# Mutating a minibinder against a CARD domain-containing protein

The target was a CARD domain-containing protein from Candidatus Magasanikbacteria.

Target sequence: MNNEEPTIQDVLVAVGNYATHTDQKLSELSTRLTKVEALMVTKDYLDTKLADLRGDMAVLTRKEDMKIKTLVDILADKKILTADDAKRIYAMEPFAQLAL

Starting binder: SSSEILDILIYEISQQAERSEELIKKAEDILENGILSDEERKELKKFLKKQLKNFLIQGKIIIEIMKALGFSPEEIEVVLEIVKKVENKYNKVI

A model of the two together, with the target as the first chain:
């Protein structure tokens, strides 16, 4: 037997080194995956909060627009606003754009 | 009465100003403490510009009602100062 052939011990060392490198890469991937999962939870929270903010403001804006319209309706019905003034105010945004 | 209508109009714009200030504070908190992409930051500021526009329109409508009812320039100025204060606060964030 010459020294150019790998021994069984040489093969076992190579397999051990491969297993060690594989374990290190798996641990590194696990750490990276945990960081990605934490970032995804944070982004989901922010996306939900932003969507809720937009929805709440849309509802509140519509309620405030309807409240002002109701005020104008009352003032026009009582003839405290003239018909011409009421018509001019009704033509203002947002009244012209509301789906009423 | 005219005095009652003035109180209602000032109360209304003051409530809307308070709502705007609460929105601005929430937006400042998200911008300072949130991890936002450049695109998300632009979209939040675009949303705030929309809310400022909506508020200015409400202020304009209230002022036009006051003009139509013959309120004095001094009475109208009260509402204008409320609107201007809120506009300035929006502009600091936008």

All structures and binding effects here were computed, and only experiments could confirm them.

## K53Q

The first mutant, K53Q, ranked about level with the starting design. Lys53, on the binder's second helix, had formed a salt bridge with the target's Glu93, while glutamine found no lasting partner. That bridge apparently added little, as is common for charge pairs exposed to water. The starting design remained the current lead.

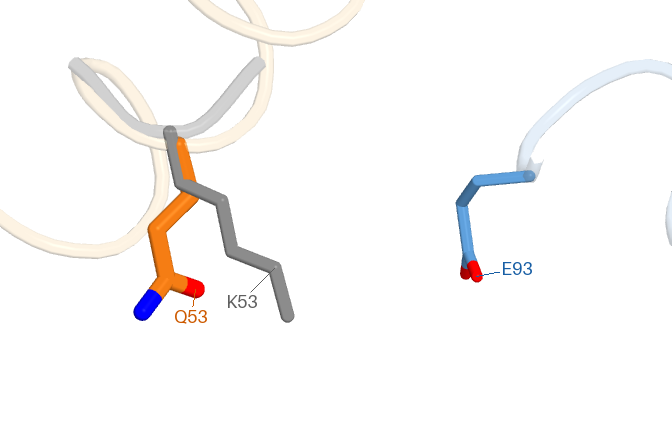
K53Q near Glu93, with the old side chain in gray, the new one in orange and target residues in blue. Each close-up shows one of several predicted models, with close polar atoms joined by dashes; the description keeps to bonds found in a majority of the models.

## I62A

I62A was predicted to impair binding and was dropped. Ile62, also on helix 2, had rested against the target's Ile68, and with alanine the model could not place the binder reliably. Shrinking the side chain probably removed useful hydrophobic contact.

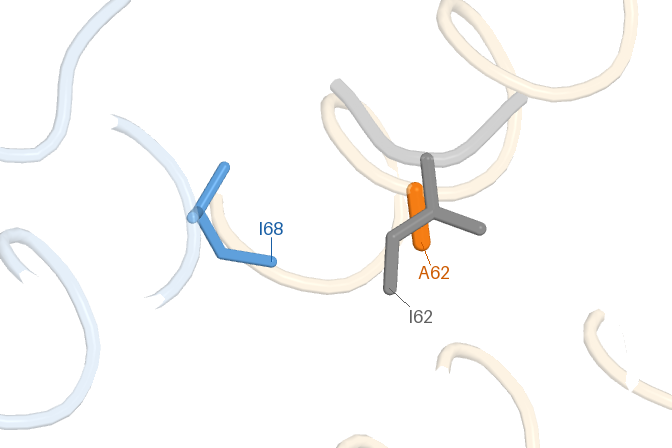
I62A beside the target's Ile68.

## E64W

With E64W, the modelled interaction became much weaker, so glutamate stayed. On helix 2, the binder's Glu64 had made a salt bridge to the target's Arg88 and leaned on its Met92. The mutant had no dependable bound structure, leaving us unable to separate lost charge from added bulk.

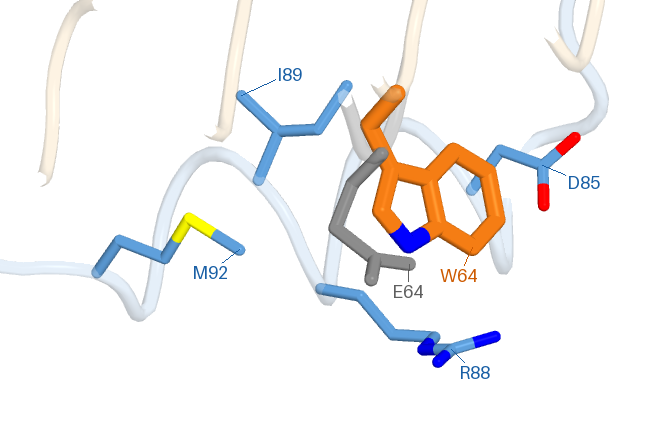
E64W among target residues Asp85, Arg88, Ile89 and Met92.

## L23I

The calculation disfavored L23I, on helix 1, and the current lead stood. Leu23 had lain against the target's Leu53 and Met57, whereas the mutant's placement was uncertain. Isoleucine is just as large, but branches closer to the backbone, which may have suited the helix or this surface less well.

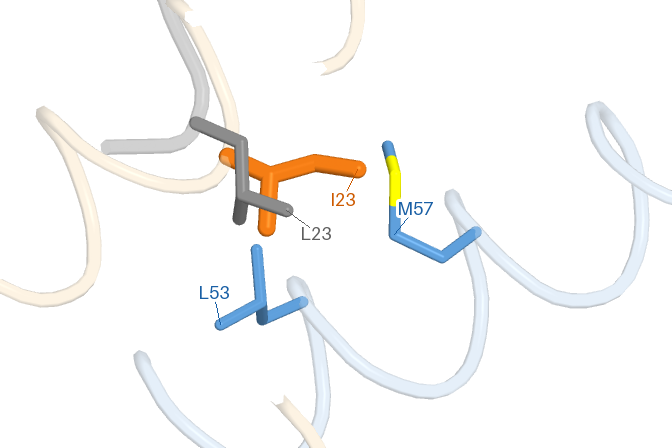
L23I with the target's Leu53 and Met57.

## K26R

K26R ranked better and became the current lead. Lys26, on helix 1, had only grazed the target's Leu53. Arginine settled against that leucine and formed a salt bridge with the target's Asp56. Notice that the charge was unchanged: arginine's longer reach and broad, flat tip likely let it serve both neighbors.

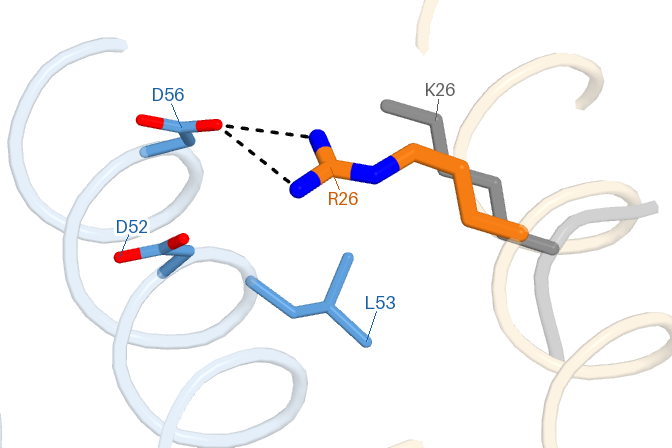
K26R near target residues Asp52, Leu53 and Asp56.

## K53M

K53M left predicted binding essentially unchanged and was not kept. In the current lead, the binder's Lys53 already lacked a stable contact, and methionine made none either. Together with the glutamine result, this suggested a position of little importance to the interface.

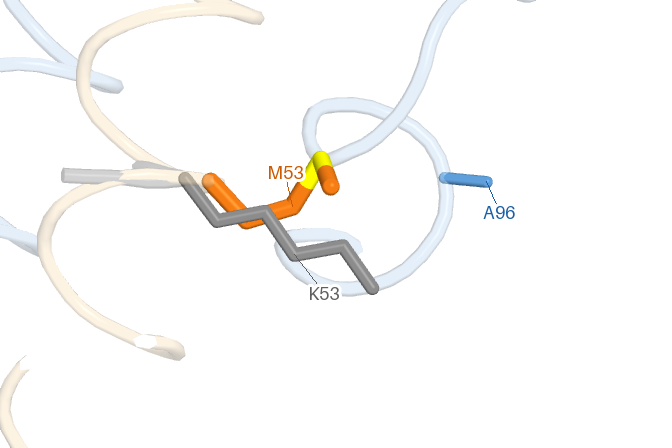
K53M with the target's Ala96.

## L9N

By the model, the L9N mutant was far less likely to bind, and it was discarded. Leu9, on helix 1, had merely brushed the target's Leu71, yet asparagine left the binding arrangement unresolved. So light a contact did not explain the loss. Perhaps a polar residue disturbed the binder's own helical packing.

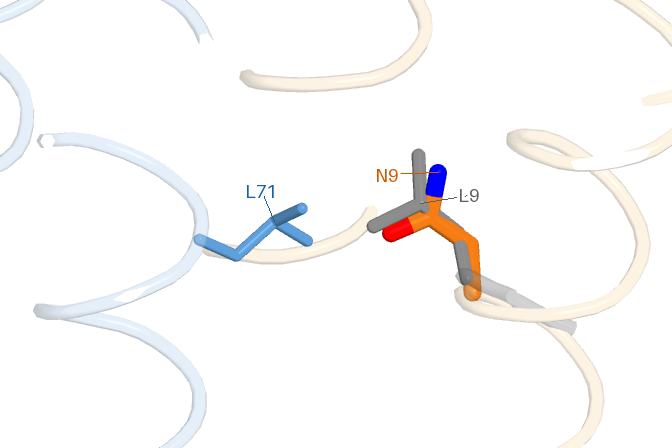
L9N beside the target's Leu71.

## K50F

K50F made no appreciable difference to the ranking, so the current lead held. Lys50, on helix 2, had skimmed the target's Ala96, and phenylalanine found no consistent partner. Elsewhere, the binder's Leu9 gained fuller contact with the target's Leu71, without a net benefit.

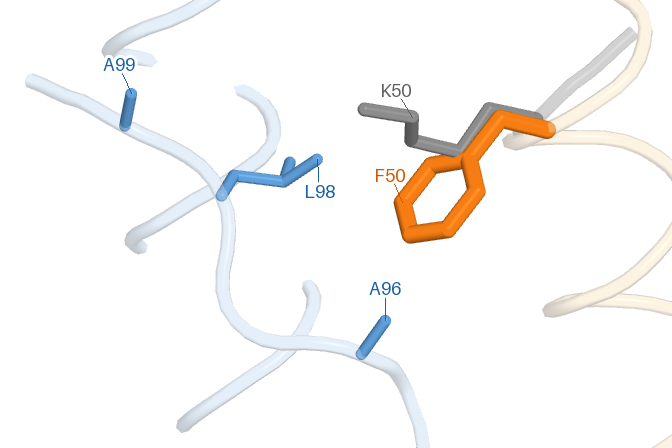
K50F with target residues Ala96, Leu98 and Ala99.

## Q58L

Q58L ranked far worse and was set aside. Gln58, on helix 2, touched the target's Phe95 in the current lead and had hydrogen-bonded to its Asp65 in the starting design. Leucine yielded no trustworthy complex. A plausible reading is that this site needed a polar tip, even with hydrophobic neighbors.

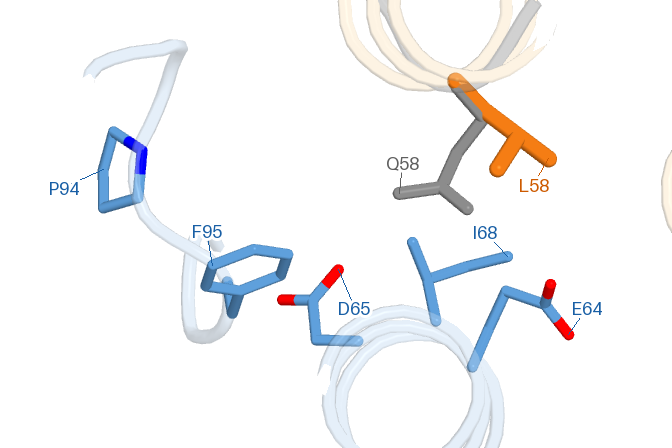
Q58L among the target's Glu64, Asp65, Ile68, Pro94 and Phe95.

## A68L

A68L weakened the modelled interaction, so alanine was retained. Ala68, late in helix 2, had sat against the target's Asp85. Leucine kept that contact and also reached the target's Leu81 and Ile89, but the binder's Ile65 lost contact with the target's Val72. The extra bulk may have propped the helix away from the surface.

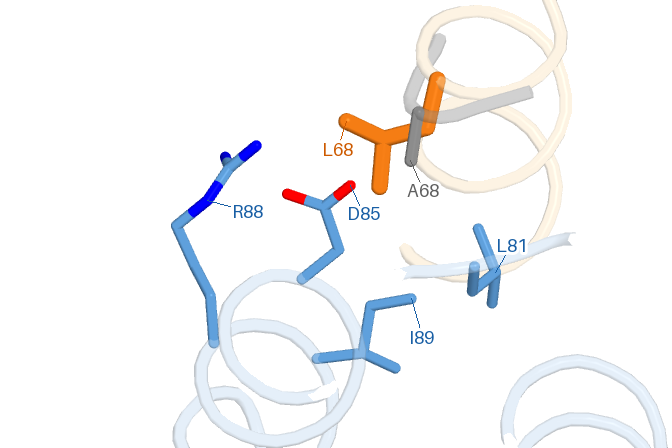
A68L with target residues Leu81, Asp85, Arg88 and Ile89.

## F47Q

F47Q was predicted to improve binding and joined K26R in the current lead. Phe47, on helix 2, had covered the target's Leu53, Arg54 and Met57, while glutamine only just reached Met57. These contacts did not account for the gain, though a slimmer, flexible side chain might have let the helices seat more comfortably.

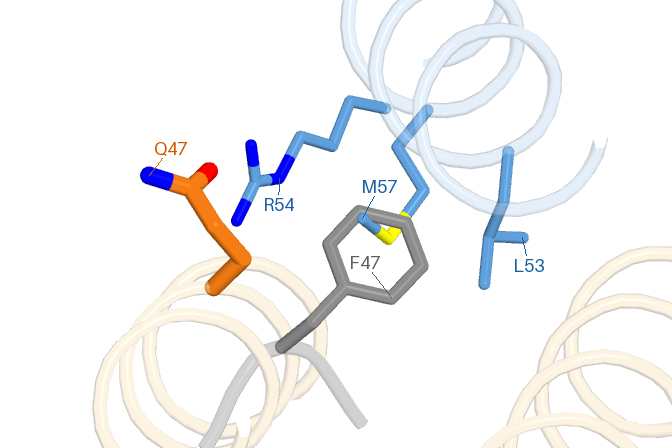
F47Q near the target's Leu53, Arg54 and Met57.

## K60H

The calculation was indifferent to K60H, which was not carried forward. On helix 2, histidine turned lysine's glancing contact with the target's Met92 into a fuller one. Closer contact alone was evidently not enough here.

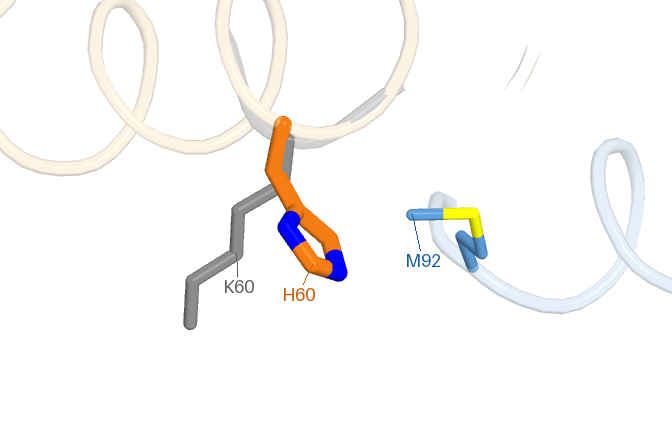
K60H beside the target's Met92.

## R26Y

R26Y was strongly disfavored by the calculation, and arginine stayed. Tyrosine gave up the contact with the target's Leu53 and the salt bridge to its Asp56, only grazing its Lys49. The binder's Gln47 gained contact with the target's Met57, but binder residues Arg19 and Ile65 lost their packing against the target's Glu64 and Ile89, respectively. As with lysine, the comparison pointed to arginine's combination of charge and reach.

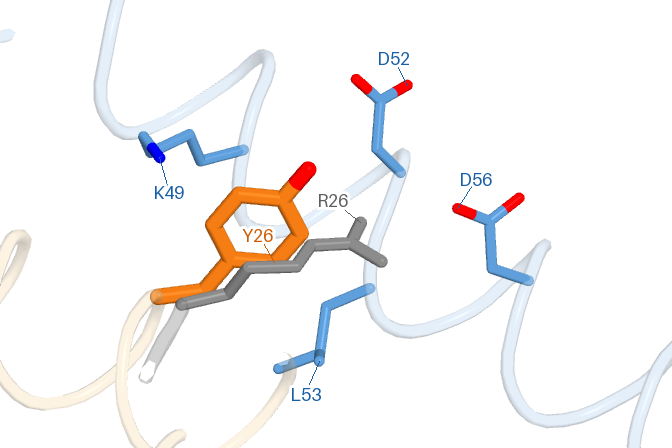
R26Y among target residues Lys49, Asp52, Leu53 and Asp56.

## I61V

I61V ranked alongside the current lead and did not replace it. Ile61, on helix 2, had rested on the target's Met92, and valine touched both Met92 and Ile68. This hydrophobic patch seemed to tolerate a slightly smaller side chain of the same kind.

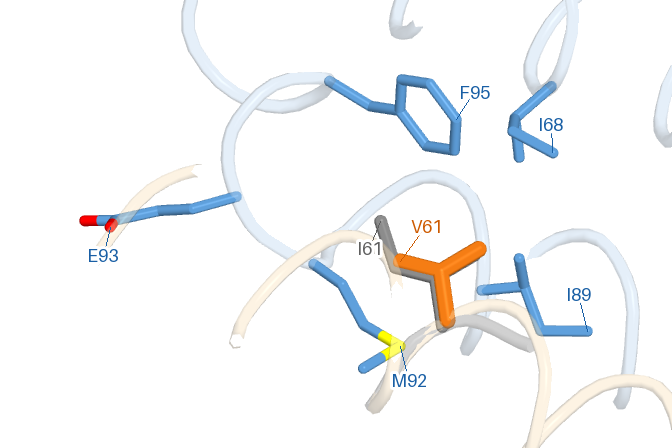
I61V with the target's Ile68, Ile89, Met92, Glu93 and Phe95.

## G34F

With G34F the modelled interaction grew stronger, and this mutant became the current lead. Gly34, in the loop between the binder's helices, had made no persistent contact. Phenylalanine nestled among the target's Thr42, Tyr45, Leu46 and Lys49. Covering that patch presumably outweighed the contacts lost between binder Leu23 and target Leu53, and between binder Ile35 and target Thr42.

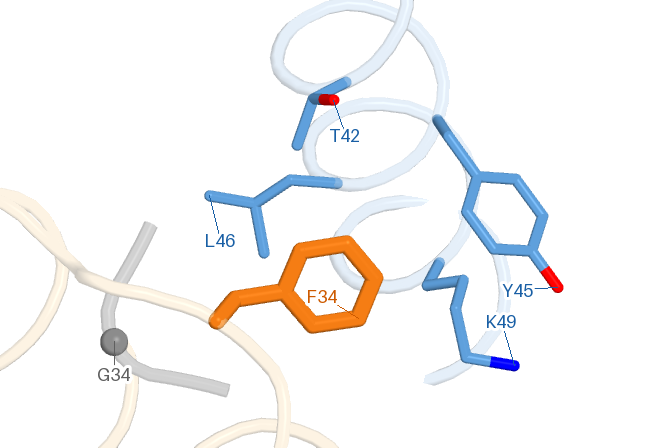
G34F near the target's Thr42, Tyr45, Leu46 and Lys49, with the old binder overlaid on the new pose.

## A27K

A27K made binding less likely, by the model, and was left out. On helix 1, lysine pressed against the target's Leu53, which alanine had scarcely reached, and the binder's Gln47 gained contact with the target's Met57. However, binder residues Leu44 and Leu48 lost the target's Leu50 and Met57, respectively. The long side chain may have crowded that hydrophobic packing.

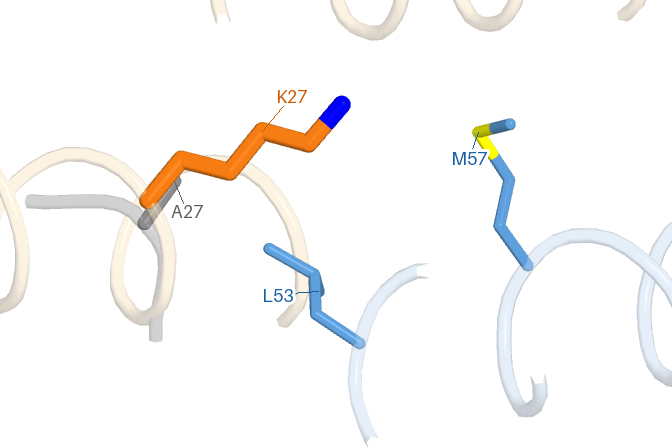
A27K beside the target's Leu53 and Met57.

## K26R, F47Q and G34F together

The best design carried these three mutations and ranked far better than the start, with a confidently predicted interface.

Final binder: SSSEILDILIYEISQQAERSEELIKRAEDILENFILSDEERKELKKQLKKQLKNFLIQGKIIIEIMKALGFSPEEIEVVLEIVKKVENKYNKVI

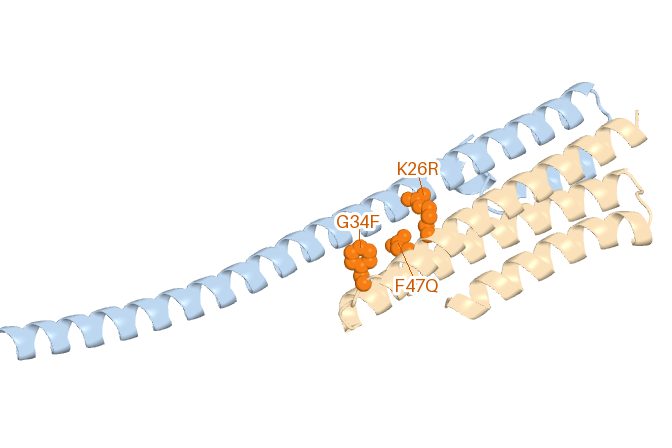
The final complex, with the target in pale blue, the binder in pale orange and the mutated side chains as orange spheres.

So what did this target want from a binder? The predictions favored a long hydrophobic face. Phenylalanine at binder position 34 covered the patch around the target's Tyr45 and Leu46, leucine at 23 met its Met57, and isoleucine at 62 met its Ile68. Leucine was much preferred to asparagine at 9, while 61 accepted isoleucine or valine. The binder's Ile5, Ile30, Ile65 and Leu69 extended this face, though they were never varied.

The predictions also favored well-placed polar groups: arginine at 26 for the target's Asp56, glutamate at 64 for its Arg88, and glutamine at 58 for its Asp65. At 47, glutamine, which finally lay against the target's Arg54, was preferred to phenylalanine.

The calculations argued against replacing the polar residues at 26, 58 and 64 with aromatic or hydrophobic ones, and against enlarging the alanines at 27 and 68, where new contacts came with losses elsewhere. The mutations tried at 50, 53 and 60 made little predicted difference.